User: The target is bacterial orotate phosphoribosyltransferase.

Target sequence: MIGDELQNLKKELLVLLEKEALKKGEFVLSSGKKSSYYLDGRVITLTPEGAFLVASIILELIKGRGVDAVGGPTLGADPIVGAVAALSHIKQIPLKTFIVRKATKEHGTGRQIEGPALPKGSKVILVDDVATTGSSLIEAKKALEKEGIDVKTAVVIVDREEGASRNLADAGLKLESLFTIKDFGL

Starting binder: DDSSSERNENSERGLKYRFDDLLEDIKNGKKYKKYGKEMRDIIEELIEKYLKEGDPDAKEFAELIKKQ

Backbone model:
Amino acid sequence: MIGDELQNLKKELLVLLEKEALKKGEFVLSSGKKSSYYLDGRVITLTPEGAFLVASIILELIKGRGVDAVGGPTLGADPIVGAVAALSHIKQIPLKTFIVRKATKEHGTGRQIEGPALPKGSKVILVDDVATTGSSLIEAKKALEKEGIDVKTAVVIVDREEGASRNLADAGLKLESLFTIKDFGL
Amino acid sequence: DDSSSERNENSERGLKYRFDDLLEDIKNGKKYKKYGKEMRDIIEELIEKYLKEGDPDAKEFAELIKKQ
């Protein structure tokens, strides 16, 4: 029986991802590596249905965890973070959101964390659309810790199972994925 | 909570919409075996659910899967 709102939302999202975000075939990735599929989470997170489903799932997942803020590395996280902010207001859930910019020397000493001020010691969860190695999440964790912000968990829509879970664990981040690439038969 | 109850009803409508959309994909040539296990489990669960509700689309979906 389908009786759990979270489980229904995840089933809906899986179907939407399979239909709209996943392309099977032969691809050459930007790294030069070949892949039997291409997955672009933003095809979903930049749609009304996808943004709503992802934000709803994230808000259900963080219930009762004492989370003060949700954010993630630009650009994969940006639509997710915006949708969470809007939906948390609609549901009257007290939650801040933020974005973590990439560090470059051209930006000088500018802050990497965008959004409302986060007090030191805030409990936050990182989000992203697709995890491969987890490097952007690890960089986001480091940027937050420089500001005294506790980060122990990252939530992603799809884990491609290309090392992210292990790399994140080594860096002190637990990866919680809604799906893995195996959920798509890959 | 009224919003919680309304939310569950909307999720059920969303699942039915996705079910019908998947059926159309199969009718248009999508191979059922090309789905991953989780997708196949979801499809089979929804077929069982909607068969109990007397949904003729669920019967059609079930027959198409058997033929593949």

All structures and effects on binding here are a model's predictions, not measurements.

What does the binder mutation R7Y do?

Expert: Predicted binding is essentially unchanged. An aromatic ring replaces a positive charge in helix 1, but neither version is placed reliably on the target, so there are no contacts to compare. The starting binder stays the parent, the design that new mutations are made on.

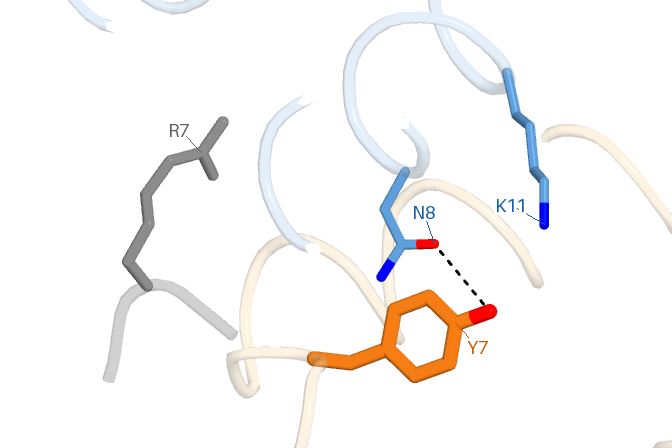
R7Y near target N8 and K11, with the old binder overlaid on the new pose, the old side chain in gray, the new one in orange and target residues in blue. Throughout, dashed lines are the polar contacts of just the one model drawn; a bond that most other predictions lack is treated as absent in the text.

User: What about G14I+D21R?

Expert: The pair ranks worse. Helix 1 gains a branched side chain at 14 and reverses its charge at 21. The docking remains uncertain, and the two effects cannot be separated.

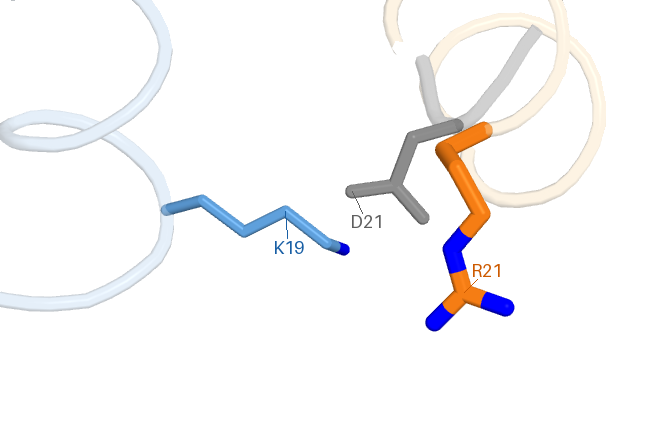
D21R near target K19.

User: And R18Y?

Expert: It is a poorer predicted binder. Helix 1 loses a positive charge, but with no trustworthy placement before or after, contacts cannot explain the drop.

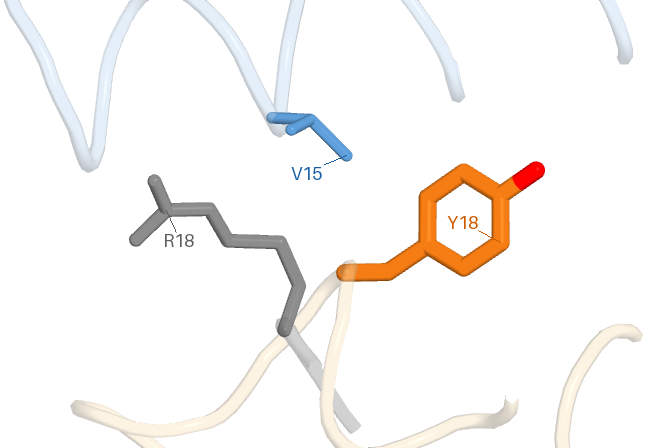
R18Y near target V15, with the old binder overlaid on the new pose.

User: How does N8H fare?

Expert: It ranks about level with the parent. The histidine, in helix 1, only grazes target E5, which seems too little to matter.

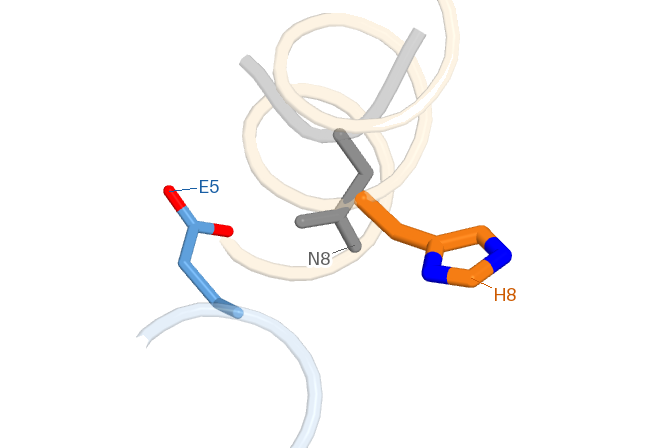
N8H beside target E5.

User: What happens with M39R?

Expert: Predicted binding is reduced. A hydrophobic side chain in helix 2 becomes long and charged. Neither version docks convincingly, so the cause is unclear.

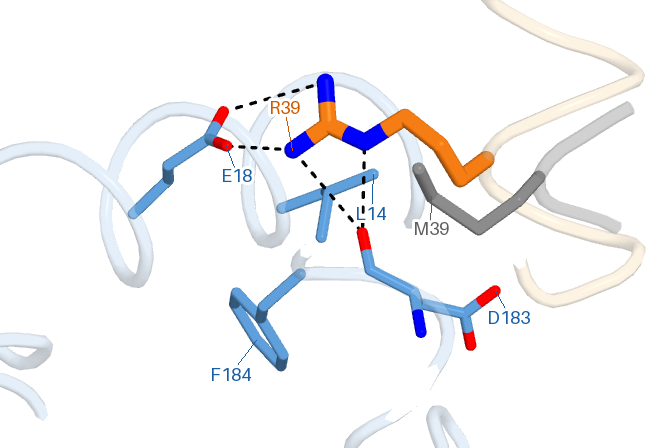
M39R among target L14, E18, D183 and F184, with the old binder overlaid on the new pose.

User: And R7K?

Expert: The ranking hardly moves. The lysine in helix 1 is modelled in a salt bridge with target E60, but it also lies near target K63 and K91. Attraction and repulsion may roughly cancel.

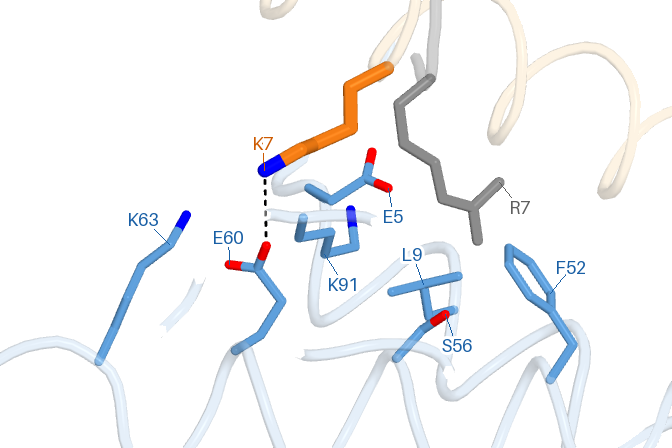
R7K with nearby target residues, including E60, K63 and K91.

User: What does K34Q do?

Expert: It leaves predicted binding about the same. A loop residue loses its charge, and the binder's position on the target is still unresolved.

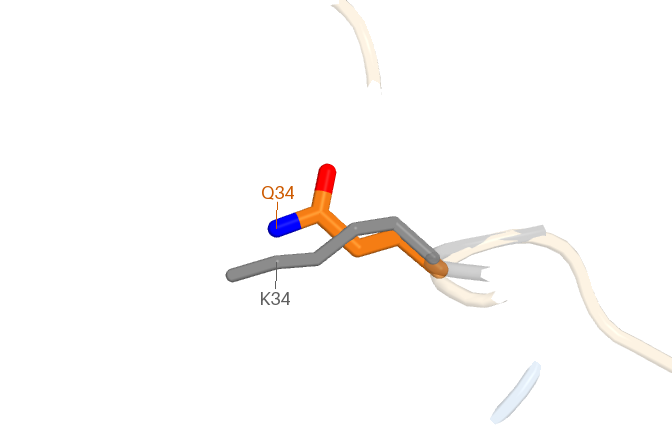
K34Q, with no target residue close enough to draw.

User: How about G36S+M39V?

Expert: This variant is predicted to bind far more tightly and becomes the parent. Where the docking was uncertain, there is now a defined interface. Binder S36, in the loop, hydrogen bonds to target E18, including through the backbone, and rests against target F184. Binder V39, in helix 2, packs against target V15 and E18.

Serine offers a hydroxyl and less backbone freedom than glycine, while compact valine may fit the target helix better than methionine. Either mutation or both could account for the gain.

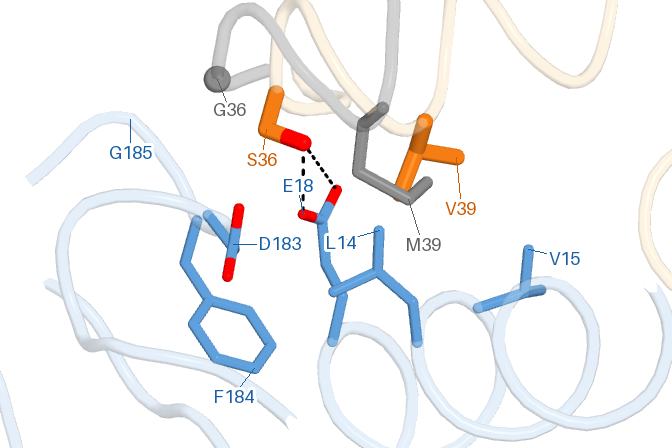
G36S+M39V with nearby target residues, including V15, E18 and F184.

User: What does E38K do on that parent?

Expert: Predicted binding improves, and the mutation is carried forward. The old glutamate in helix 2 lies against target D183, acid beside acid. Lysine turns that contact into a salt bridge and also packs against target L14. The charge match probably outweighs a contact lost between binder S11 and target N8.

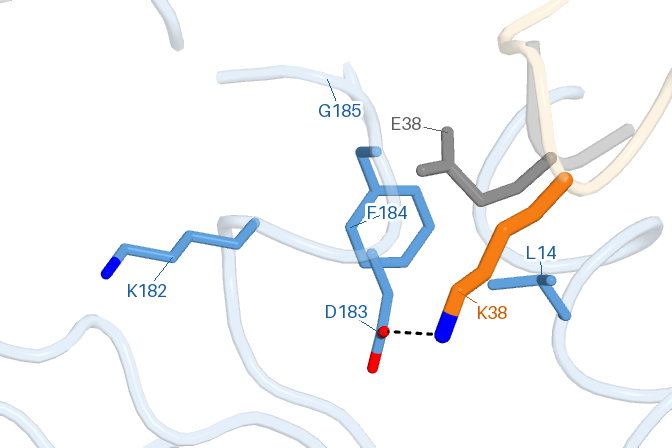
E38K with nearby target residues, including L14 and D183.

User: And Y35V?

Expert: It ranks far worse. Tyrosine and valine at this loop position both merely brush target E18, so direct contact does not explain it. Elsewhere, binder L22 and K38 lose their packing against target V15 and L14, while binder L15, R18 and D21 gain contacts with target K11, L16 and K19, respectively. That shift suggests the large ring helps hold the binder in shape.

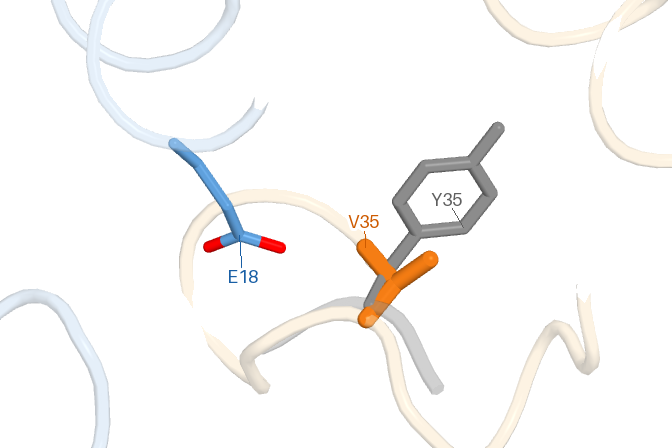
Y35V near target E18.

User: What about R7M+S11Y?

Expert: This pair is predicted to bind more weakly. In the parent's helix 1, R7 grazes target E5, and S11 hydrogen bonds to target E5 and N8. The new methionine contacts target F52, and the tyrosine lies against target E5, L9, F52 and S56. The added packing may not repay the lost hydrogen bonds, though the trial isolates neither mutation.

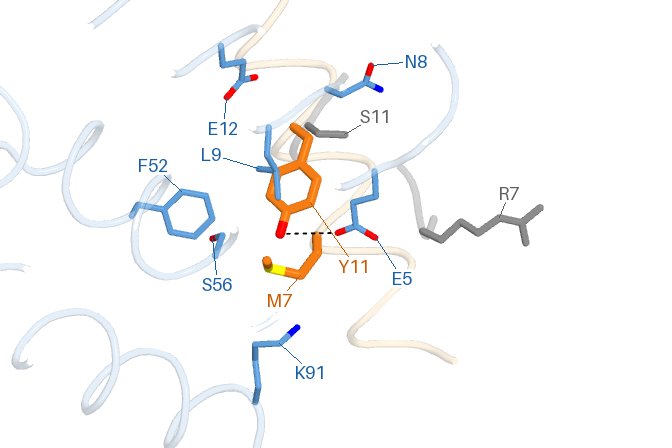
R7M+S11Y with nearby target residues, including E5, N8, L9, F52 and S56.

User: How does Y17K fare?

Expert: It is a better predicted binder and becomes the parent. The tyrosine in helix 1 has no consistent target contact, whereas lysine forms a salt bridge with target E49. Binder R18 also gains packing against target L16. These gains apparently outweigh the loss of binder D21's salt bridge to target K19 and of binder V39's contact with target V15.

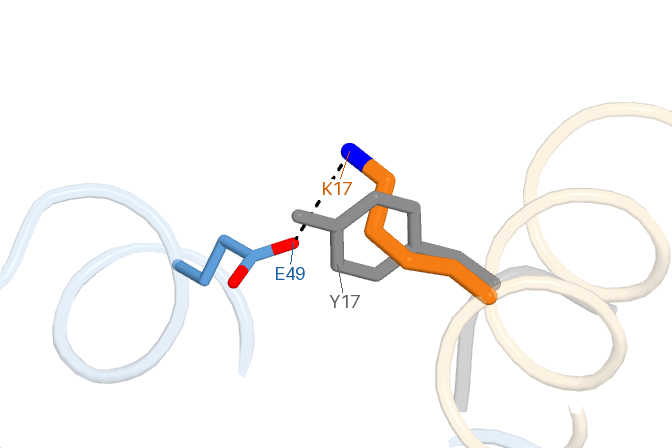
Y17K beside target E49.

User: What happens with G14K?

Expert: Predicted binding is sharply reduced. The glycine in helix 1 just touches target E12, while lysine reaches target F52. Binder V39 regains target V15, but binder R18 loses target L16. A side chain here may keep the helix from seating closely, despite the new contact.

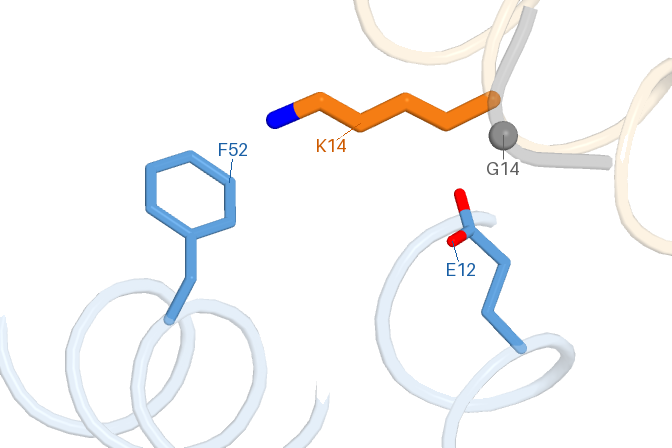
G14K near target E12 and F52.

User: And G14A?

Expert: It also ranks far worse. Alanine skims target E12 much as glycine does, yet binder R7 loses its salt bridge to target E60, and binder R18 again loses target L16. Even a methyl group seems enough to disturb the fit.

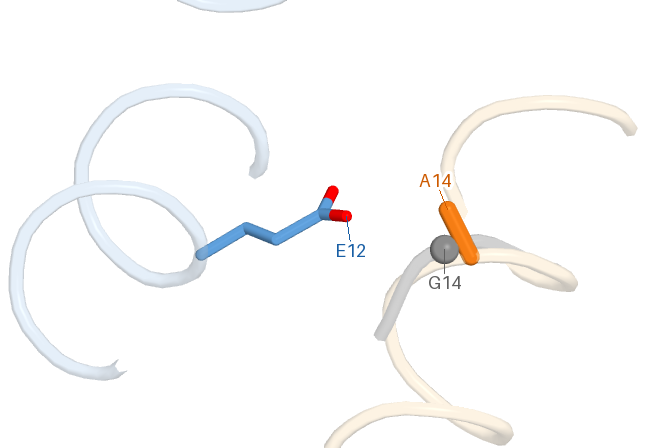
G14A beside target E12.

User: What does N8D do?

Expert: Predicted binding stays about the same. The asparagine in helix 1 makes only glancing contact with target M1 and E5. Aspartate puts a like charge near target E5 at no evident cost, perhaps because it sits at the edge of the interface.

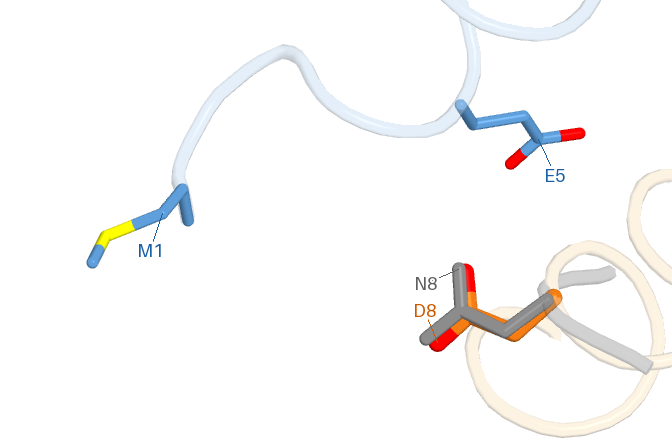
N8D near target M1 and E5.

User: How does R18Y fare on the current parent?

Expert: It is predicted to bind more weakly. The arginine in helix 1 lies across target E12, V15 and L16 and forms a salt bridge with target E49. Tyrosine keeps that packing and contacts E49 too, but offers a hydrogen bond in place of the charge pair. Binder R7 also loses its contacts with target E5 and E60, while binder V39 picks up target L14. Arginine's mix of reach and positive charge probably suits this acidic patch better.

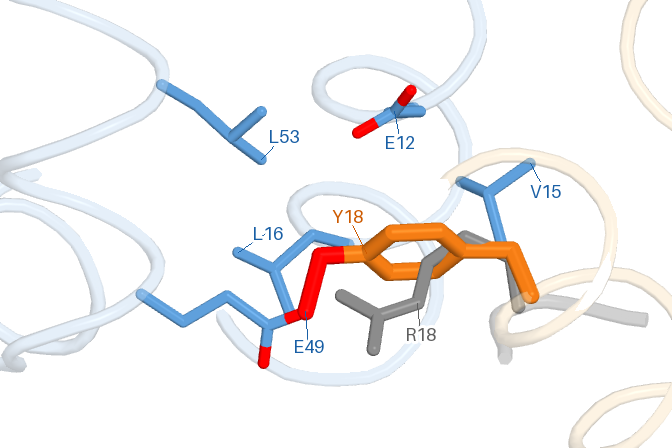
R18Y among target E12, V15, L16, E49 and L53.

User: What about G14Q?

Expert: This is a much poorer predicted binder. Like glycine, glutamine only brushes target E12. Binder V39 regains target V15, but binder R18 loses target L16, as it does with lysine or alanine at 14. Three different side chains giving the same result point to a lack of room.

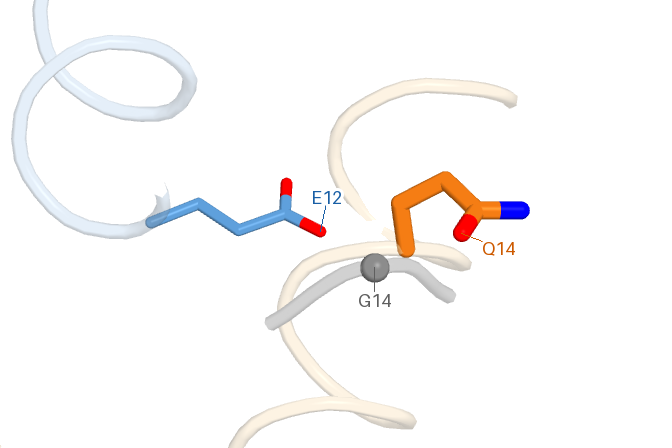
G14Q beside target E12.

User: And L15H?

Expert: It ranks far below the parent. Both leucine and histidine in helix 1 pack against target N8 and E12, so the partners alone do not explain it. Binder R7 loses its salt bridge to target E60 and its proximity to target K63 and K91, while binder V39 regains target V15. A flat, polar ring may fit less snugly than leucine and shift the helix.

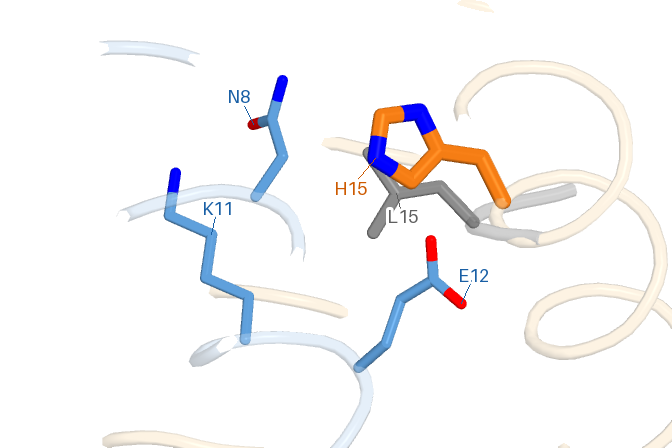
L15H among target N8, K11 and E12.

User: Which design is best overall, and what does this target want from a binder?

Expert: The best carries Y17K+G36S+E38K+M39V. It ranks far better than the starting binder, and its interface is predicted with confidence.

Final binder: DDSSSERNENSERGLKKRFDDLLEDIKNGKKYKKYSKKVRDIIEELIEKYLKEGDPDAKEFAELIKKQ

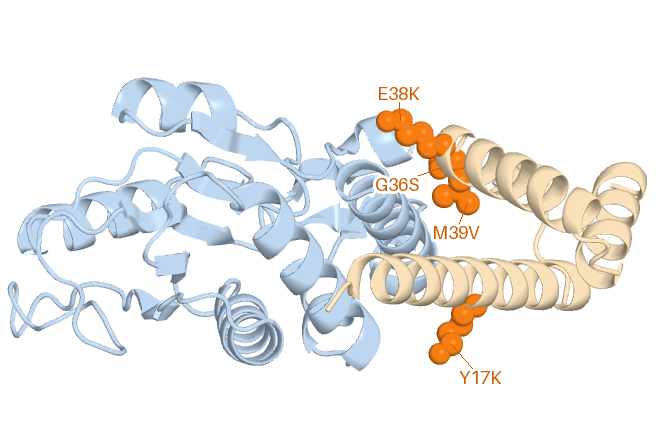
The whole final complex, with the target in pale blue, the binder in pale orange and the side chains that differ from the start as orange spheres.

The predictions favor aliphatic packing along the target helix that runs through N8 to K19. Binder L15 meets target N8 and E12, binder L22 meets target V15, binder V39 meets target E18, and binder I42 meets target K11 and V15. In the binder's loop, S36 adds hydrogen bonds to target E18, though its benefit is seen only together with V39.

Around that core, they favor complementary charges. Binder K17 and R18 pair with target E49, binder K38 with target D183, and binder R7 with target E60, although nearby target lysines may offset that pair. Acidic binder D25 and E45 pair with target K19 and K11. The roles of binder L22, D25, I42 and E45 rest on modelled contacts alone.

The predictions also favor keeping glycine at binder position 14 and tyrosine at 35, although both hardly touch the target. They argue against adding a side chain at 14, shrinking 35 to valine, putting histidine at 15, trading the charge at 18 for tyrosine, or replacing the polar residues at 7 and 11 together with more hydrophobic ones.